User: The target is a nucleoplasmin-like domain-containing protein from Entamoeba.

Target sequence: MTAIQMYNKVIPCGNSVEFKDIEDGVSLFIKNIALFPTKEGDGYAQLYIYENEQKIMLYRLDEQTIPNQVCTMTLIEKGKSKELFIEGKGQVQLTGYLV

Starting antibody Fv, numbered sequentially along each chain: VH: QVQLVQSGAEVKKPGASVKVSCKGSGYTFTGYTIHWVRQAPGQRLEWIGEIHPKAGIIMYNQKFKGRVTLTVDISASTAYMELSSLRSEDTAVYYCAREDYDESSGSRRYVWGQGTLVTVSS VL: DVVMTQSPLSLPVTPGEPASISCRSSQSVQDSNGNNNLNWYLQKPGQSPQLLIYGASNRASGVPDRFSGSGSGTDFTLKISRVEAEDVGVYYCMQTKIDPLTFGQGTKVEIK

Here is the predicted structure of the unmutated complex.
């Protein structure tokens, strides 16, 4: 039975997170993505990866219309690292778990 | 007793690279994120980045992205920080720190290594 | 980046007297659960930083009760009710909510 470890990070837009499979069989599952309110009320975020030099859009958030998304996203795969880019205005919280 | 022991002081010339090690003991190494922080003389403490040994989750402060690489050797319970293209302003004490998340308070706290002085001079 | 501003930056004290250090953040470090993601550290001369207070007000294990932390949101205070000679060093506040993690400038406490 694999121990579950919670993952929770707040990341300002304009940053990226690198995911690297250090341990065989470990997976990160992002279950929720939340965009925090901004002072001007005009926050937005675009979450994407690059695959074979192509930009792959995963999620878009908008403070006024879609400030949260429940998602099922696996960011860590065996033998391959990924980088998740977070672009926009504001701060994004990633919540999930490691298995 | 959680302990982080860092490698010894380094003297480097501009343009070189330095690799600082941080060996953890007294805890399960793969269960905790390791952070790297530096303090140049007369300057604030400055966060460099973090690495989770089990998940391979790495984040860098954008100021250092492209020049810093964080790695771990799980079998040696050791984290590494490598900083390339060194400049005189990279002279600082470099610390590793282990993140501990306390679920009851929802708070993060850190246990620090002893520090590694890196001096960059021509 | 969340800017952390400490005051004063230098604090000469007479042993036995109280001391107070202020830390202000450029944005709230309180999370959606109401937790204040603010730590206080002491770096004694020649040593690495050691944890005093976490979550704004919780004393770390082994920290004497003359140290106390208070505040929420953007304004925080560390108080030492009776400064002792062993309390000299540089005190840092640190926000732990948002990467990049950021620190105050430090407050140097010394015996005058």
């Amino acid at each position: 039975m694999t121990a579950i470890q919670m993952y929770n990070k707040v990341i300002p837009c304009g940053n990226s997170v690198e995911f690297k499979d250090i341990e065989d069989g470990v997976s990160l599952f992002i279950k929720n993505i939340a965009l925090f309110p901004t002072k001007e009320g005009d926050g937005y975020a675009q979450l994407y990866i690059y695959e074979n030099e192509q930009k792959i859009m995963l999620y878009r958030l908008d403070e006024q219309t879609i400030p949260n998304q429940v998602c099922t996203m696996t960011l860590i795969e065996k033998g391959k690292s990924k980088e998740l880019f977070i672009e926009g205005k504001g701060q994004v919280q990633l919540t999930g778990y490691l298995v | 007793q959680v302990q982080l022991v860092q490698s010894g002081a380094e003297v480097k010339k501009p343009g070189a690279s330095v690799k600082v090690s941080c060996k953890g003991s007294g805890y399960t190494f793969t269960g905790y994120t390791i952070h790297w922080v530096r303090q140049a003389p007369g300057q604030r403490l400055e966060w460099i980045g973090e690495i989770h040994p089990k998940a391979g989750i790495i984040m860098y402060n954008q100021k250092f992205k492209g020049r810093v690489t964080l790695t771990v050797d799980i079998s040696a319970s050791t984290a590494y920080m490598e900083l390339s293209s060194l400049r005189s302003e990279d002279t600082a004490v470099y610390y590793c720190a282990r993140e501990d998340y306390d679920e009851s308070s929802g708070s993060r706290r850190y246990v620090w290594g002893q520090g590694t002085l890196v001096t960059v001079s021509s | 980046d969340v800017v952390m501003t400490q005051s004063p930056l230098s604090l000469p004290v007479t042993p036995g007297e109280p001391a107070s250090i202020s830390c202000r953040s450029s944005q709230s470090v309180q999370d959606s659960n109401g937790n204040n993601n603010l730590n206080w550290y002491l770096q004694k001369p020649g040593q690495s930083p050691q944890l005093l207070i976490y979550g704004a007000s919780n004393r770390a294990s082994g920290v004497p009760d003359r140290f106390s932390g208070s505040g929420s949101g953007t304004d925080f205070t560390l108080k030492i009710s009776r400064v002792e000679a062993e309390d000299v060093g540089v005190y840092y506040c640190m926000q732990t909510k948002i990467d990049p993690l950021t620190f105050g400038q430090g407050t140097k406490v010394e015996i005058k």

Expert: All the structures and outcomes discussed here are computed predictions, not laboratory measurements.

User: What does light-chain D99G do?

Expert: Light-chain Asp99, in CDR-L3, only grazes target Lys9, Val10 and Pro12. The variant is predicted to bind about as tightly as the start, which remains the parent sequence. Glycine keeps a faint contact with target Pro12. Heavy-chain Met59 gains packing against target Lys9, while hydrogen bonds to target Gln5, Asn8 and Gln91 disappear, so gains and losses may cancel.

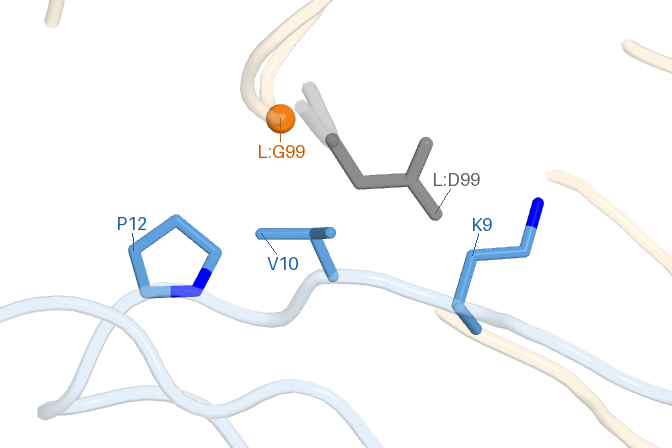
Light-chain D99G, with the old side chain in gray, the new residue in orange, and target Lys9, Val10 and Pro12 in blue. Dashes in these pictures mark polar contacts in a single prediction; the text follows the consensus of the predictions, so the two can differ.

User: And light-chain K97R, in the same loop?

Expert: Light-chain Lys97 brushes target Val10 and Phe36. Predicted binding is essentially unchanged, so the parent sequence stays. Arginine only skims target Phe36, suggesting that one long, positive side chain does as little as the other on this hydrophobic patch.

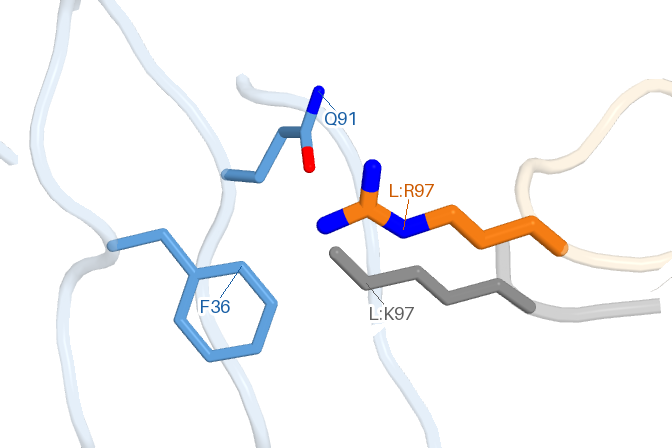
Light-chain K97R beside target Phe36 and Gln91.

User: How does heavy-chain I58N fare?

Expert: Heavy-chain Ile58, in CDR-H2, rests against target Glu18, and their backbones share a hydrogen bond. The variant is expected to be a weaker binder. Its placement on the target is too uncertain to describe contacts. Possibly asparagine is less suited than isoleucine to the extended shape needed alongside a target strand.

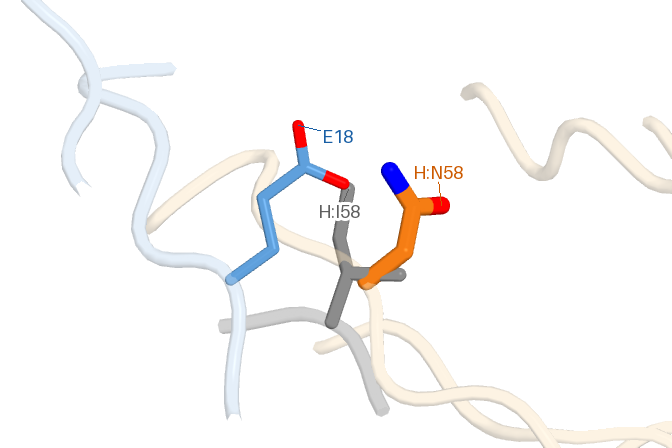
Heavy-chain I58N laid onto the parent sequence's pose, with target Glu18.

User: What about heavy-chain R108M?

Expert: Heavy-chain Arg108, in CDR-H3, hydrogen-bonds to the backbone of target Asn8, though it sits near the like charge of target Lys9. With methionine, the antibody is predicted to bind more weakly. No reliable structure emerges, but methionine's side chain cannot donate that hydrogen bond, which may cost more than removing the repulsion saves.

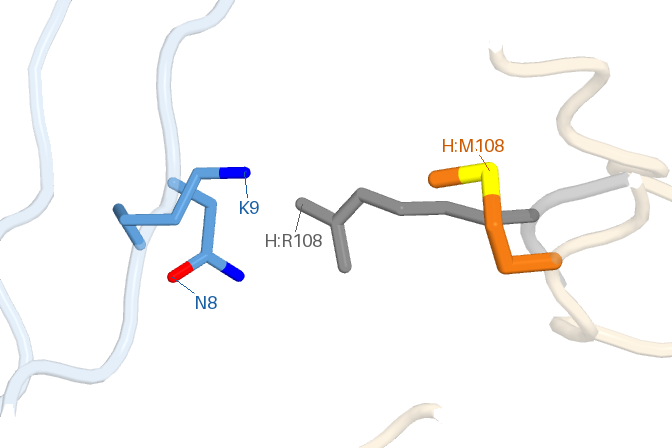
Heavy-chain R108M with target Asn8 and Lys9.

User: What happens with light-chain K97L+D99G?

Expert: Light-chain Lys97 lies loosely by target Val10 and Phe36, and light-chain Asp99 by target Lys9, Val10 and Pro12. This variant is predicted to bind much more tightly and becomes the parent sequence.

Light-chain Leu97 and Ile98 now pack against target Phe36, and light-chain Gly99 forms a backbone hydrogen bond with target Val10. Heavy-chain His52 and Met59 gain contact with target Leu98 and Lys9 respectively, while heavy-chain Ile58 stops packing against target Glu18. Leucine plausibly suits the aromatic ring, and glycine may let the loop settle against the strand. Since D99G alone is neutral, the leucine appears necessary, but whether it would suffice is unknown.

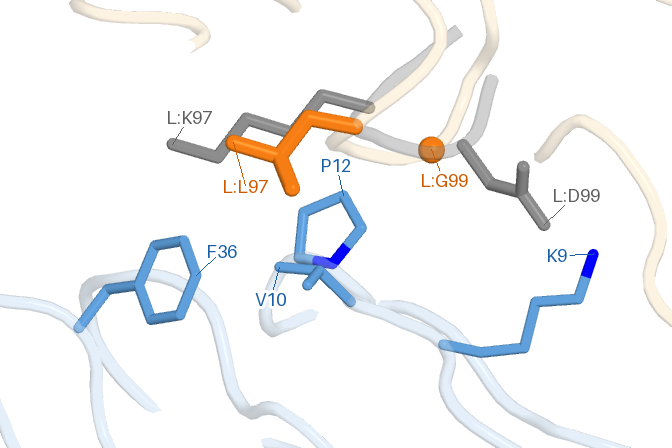
Light-chain K97L+D99G with target Lys9, Val10, Pro12 and Phe36.

User: How does heavy-chain Y101Q compare with that?

Expert: Heavy-chain Tyr101, in CDR-H3, makes only glancing contact with target Met6 and Asn8. The variant is expected to be a weaker binder. Glutamine finds no lasting contact, although heavy-chain Arg108 gains a hydrogen bond to target Asn8. The contacts explain little here; perhaps the aromatic ring helps shape the loop.

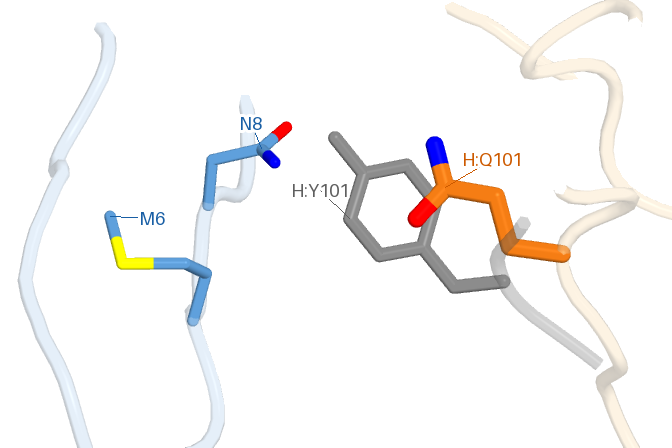
Heavy-chain Y101Q near target Met6 and Asn8.

User: What is the effect of heavy-chain E99Q?

Expert: Heavy-chain Glu99, also in CDR-H3, forms a salt bridge with target Lys9. The variant is predicted to bind far more weakly. Glutamine makes no stable contact, heavy-chain Gly31 and His52 lose their hydrogen bonds to target Gln5, and that histidine also leaves target Leu98. Because glutamine is nearly the same size as glutamate, the missing charge is the likely cause.

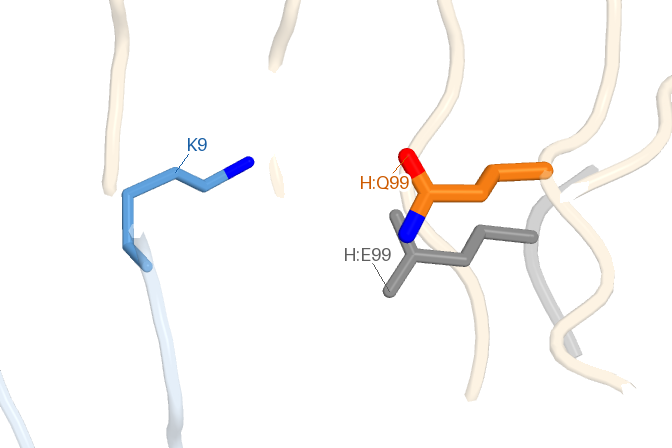
Heavy-chain E99Q with target Lys9.

User: And heavy-chain E50Y + light-chain G99V?

Expert: Heavy-chain Glu50, in CDR-H2, also forms a salt bridge with target Lys9, while light-chain Gly99 bonds to the backbone of target Val10. This combination is expected to be a much weaker binder. The antibody shifts, with the tyrosine lying against target Val10 and Phe36 and hydrogen-bonding to target Gln93. The valine has no steady partner, and contacts with target Gln5, Leu28 and Leu98 are lost. Losing either the salt bridge or the backbone bond could be responsible.

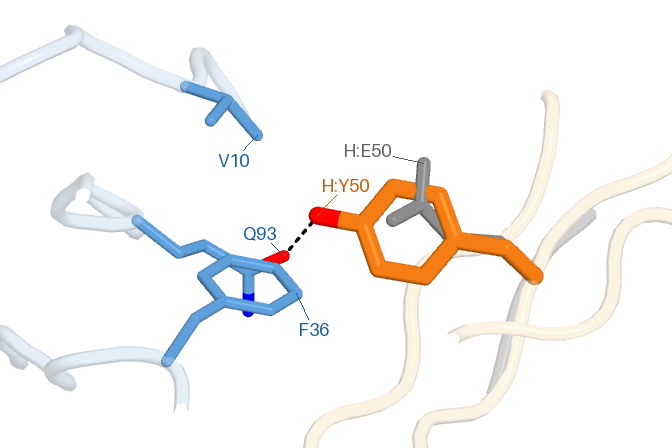
Heavy-chain E50Y, with the parent antibody laid onto the new pose, beside target Val10, Phe36 and Gln93.

User: What does heavy-chain R108V give?

Expert: Heavy-chain Arg108 still bonds to the backbone of target Asn8, close to target Lys9. The valine variant is predicted to bind much more weakly. Valine holds no contact with the target, and light-chain Ile98 trades target Phe36 for Pro12. Together with the methionine result, this suggests that arginine's reach and hydrogen bonding outweigh the nearby like charge.

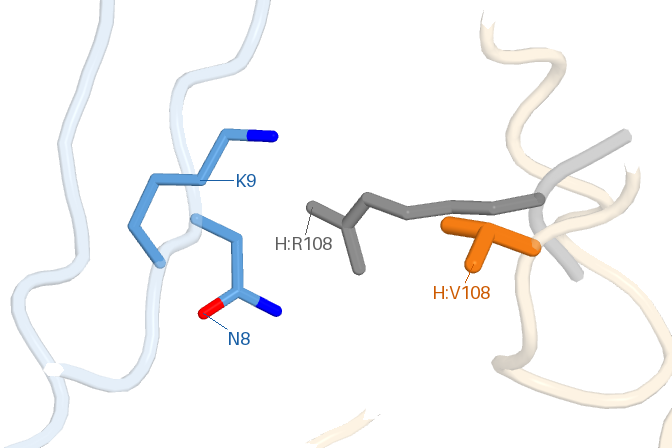
Heavy-chain R108V beside target Asn8 and Lys9.

User: How about heavy-chain E50Q+P53M?

Expert: In CDR-H2, Glu50 pairs with the charge of target Lys9, and Pro53 just reaches target Ile22. The variant is expected to be a far weaker binder, and its bound arrangement cannot be modelled with confidence. Loss of the salt bridge would fit both variants at heavy-chain position 50, but neither isolates it, and replacing proline may also loosen the loop.

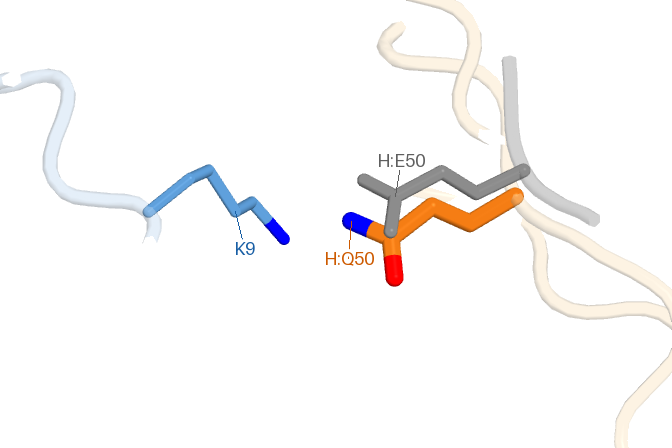
Heavy-chain E50Q laid onto the parent sequence's pose, with target Lys9.

User: What comes of heavy-chain I51L?

Expert: Heavy-chain Ile51, in CDR-H2, has only marginal contact with target Ile22. The variant is predicted to bind more tightly, so I51L joins light-chain K97L+D99G in the parent sequence. Leucine itself makes no persistent target contact, though heavy-chain framework residue Gln62 now packs against target Asn15. The contacts offer no direct explanation, and the effect may come through the loop's internal packing.

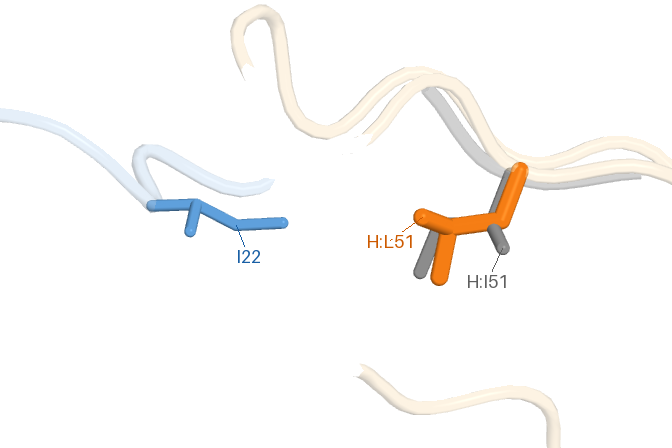
Heavy-chain I51L near target Ile22.

User: And light-chain I98M?

Expert: Light-chain Ile98, in CDR-L3, nestles against target Val10, Phe36 and Gln91. With methionine, the antibody is expected to be a much weaker binder. The new side chain keeps target Gln91 but exchanges Val10 and Phe36 for Pro12. Heavy-chain His52, Met59 and Tyr101 also lose their respective contacts with target Leu98, Lys9 and Asn8. Branched isoleucine probably fits this patch in a way that flexible methionine cannot, although both are hydrophobic.

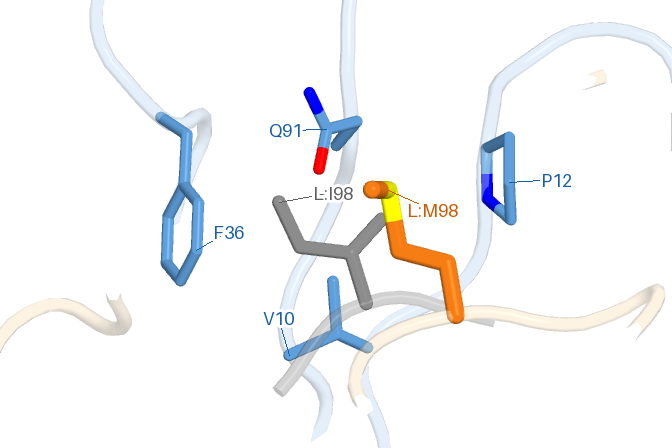
Light-chain I98M among target Val10, Pro12, Phe36 and Gln91.

User: What does light-chain Q27L do?

Expert: Light-chain Gln27, in CDR-L1, hydrogen-bonds to target Gln91. The variant is predicted to bind far more weakly. Leucine merely brushes target Lys39 and Gln91, so it apparently gives up a hydrogen bond and finds little to pack against among these polar neighbors.

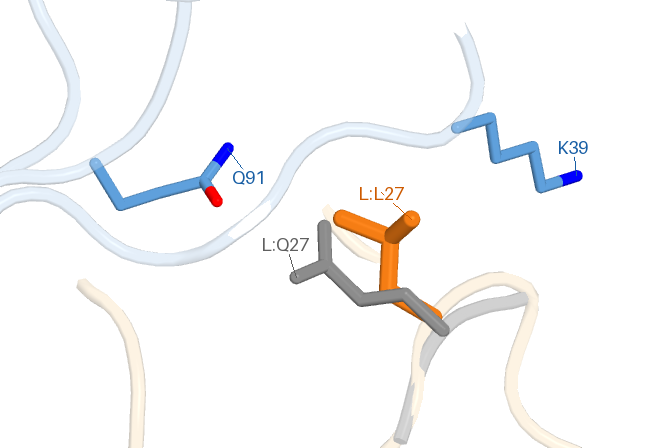
Light-chain Q27L with target Lys39 and Gln91.

User: How does heavy-chain I58H turn out?

Expert: In the current parent sequence, heavy-chain Ile58 pairs its backbone with target Glu18 and leans on target Lys20. The variant is expected to be a much weaker binder. Histidine keeps both interactions, and heavy-chain Lys54 even gains a backbone bond to target Glu23, so the contacts do not explain the result. As with asparagine, losing isoleucine's preference for a strand shape may matter.

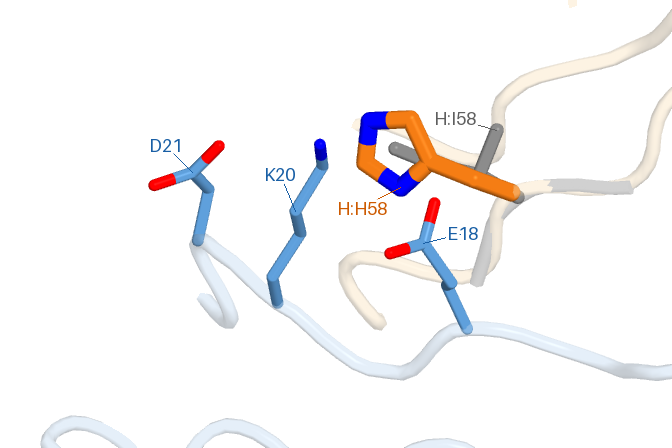
Heavy-chain I58H beside target Glu18, Lys20 and Asp21.

User: What about light-chain G99M?

Expert: Light-chain Gly99 shares a backbone hydrogen bond with target Val10. This variant is predicted to bind more weakly. Methionine preserves that bond and packs against target Lys9, but heavy-chain Met59 loses its own contact with that lysine. Heavy-chain Tyr101 and Glu103 also lose target Asn8 and Met6 respectively. The added bulk may displace the neighboring heavy-chain residues.

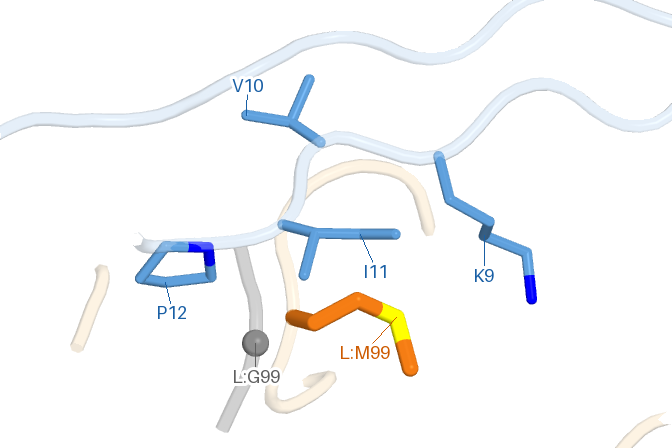
Light-chain G99M with target Lys9, Val10, Ile11 and Pro12.

User: What happens with heavy-chain K54G?

Expert: Heavy-chain Lys54, in CDR-H2, rests against target Val26. The variant is expected to be a stronger binder, and the change is carried into the parent sequence. Glycine replaces the packing with a hydrogen bond between its backbone and that of target Val26. Its flexibility probably lets the loop turn into position for that bond.

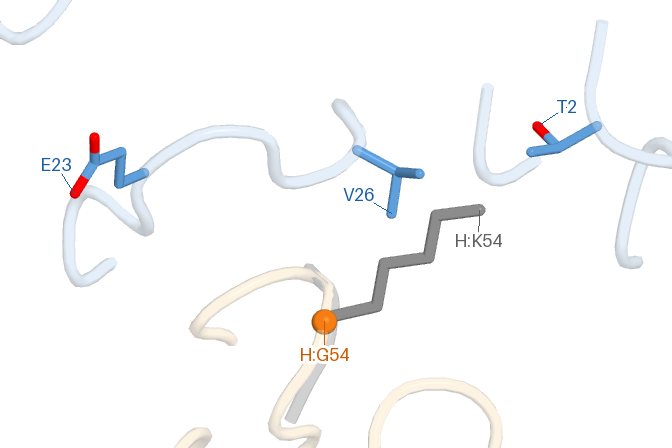
Heavy-chain K54G near target Thr2, Glu23 and Val26.

User: And heavy-chain G31F?

Expert: Heavy-chain Gly31, in CDR-H1, hydrogen-bonds through its backbone to target Gln5. The variant is predicted to bind more weakly. Phenylalanine retains the bond and adds packing against target Gln5 and Val26, but heavy-chain Ala55 loses target Leu98. The ring may crowd the area where CDR-H2 sits, offsetting its new contacts.

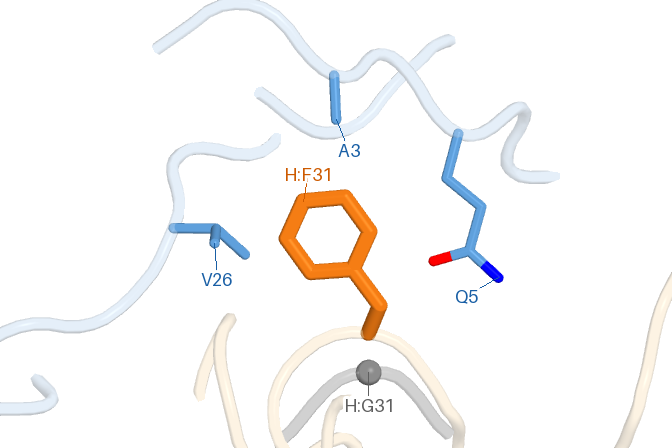
Heavy-chain G31F with target Ala3, Gln5 and Val26.

User: Which sequence ranks highest overall?

Expert: It carries light-chain K97L+D99G and heavy-chain I51L+K54G. It is predicted to bind much more tightly than the start, with a confidently modelled interface.

Its sequence is: VH: QVQLVQSGAEVKKPGASVKVSCKGSGYTFTGYTIHWVRQAPGQRLEWIGELHPGAGIIMYNQKFKGRVTLTVDISASTAYMELSSLRSEDTAVYYCAREDYDESSGSRRYVWGQGTLVTVSS VL: DVVMTQSPLSLPVTPGEPASISCRSSQSVQDSNGNNNLNWYLQKPGQSPQLLIYGASNRASGVPDRFSGSGSGTDFTLKISRVEAEDVGVYYCMQTLIGPLTFGQGTKVEIK

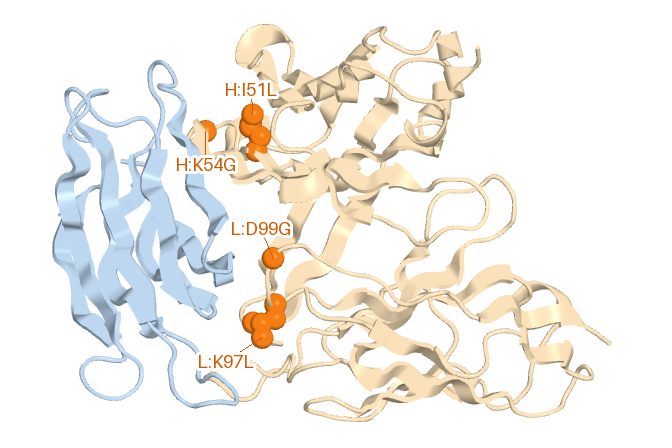
The whole final complex, with the target in pale blue, the antibody in pale orange, and side chains that differ from the start as orange spheres.

User: What does this target want from a binder?

Expert: The predictions favor negative charge around target Lys9, supplied by heavy-chain Glu99 and probably Glu50, which is only changed in combination. They also favor keeping hydrogen-bonding side chains at heavy-chain Arg108 and light-chain Gln27, facing target Asn8 and Gln91.

At target Val10 and Phe36, they favor the branched hydrophobic side chains of light-chain Leu97 and Ile98, followed by a small Gly99 that bonds through its backbone.

Backbone pairing also runs along CDR-H2, where heavy-chain Gly54, Gly56 and Ile58 meet target Val26, Lys20 and Glu18, with leucine preferred at heavy-chain position 51. Heavy-chain Ile57 covers target Tyr7, Phe19 and Leu28, and heavy-chain Met59 covers target Lys9, Ile11 and Val17, though no variant tests either.

The predictions argue against neutralizing the acidic residues, replacing hydrogen-bonding side chains with hydrophobic ones, exchanging heavy-chain Ile58 or light-chain Ile98, and adding bulk at heavy-chain Gly31 or light-chain Gly99.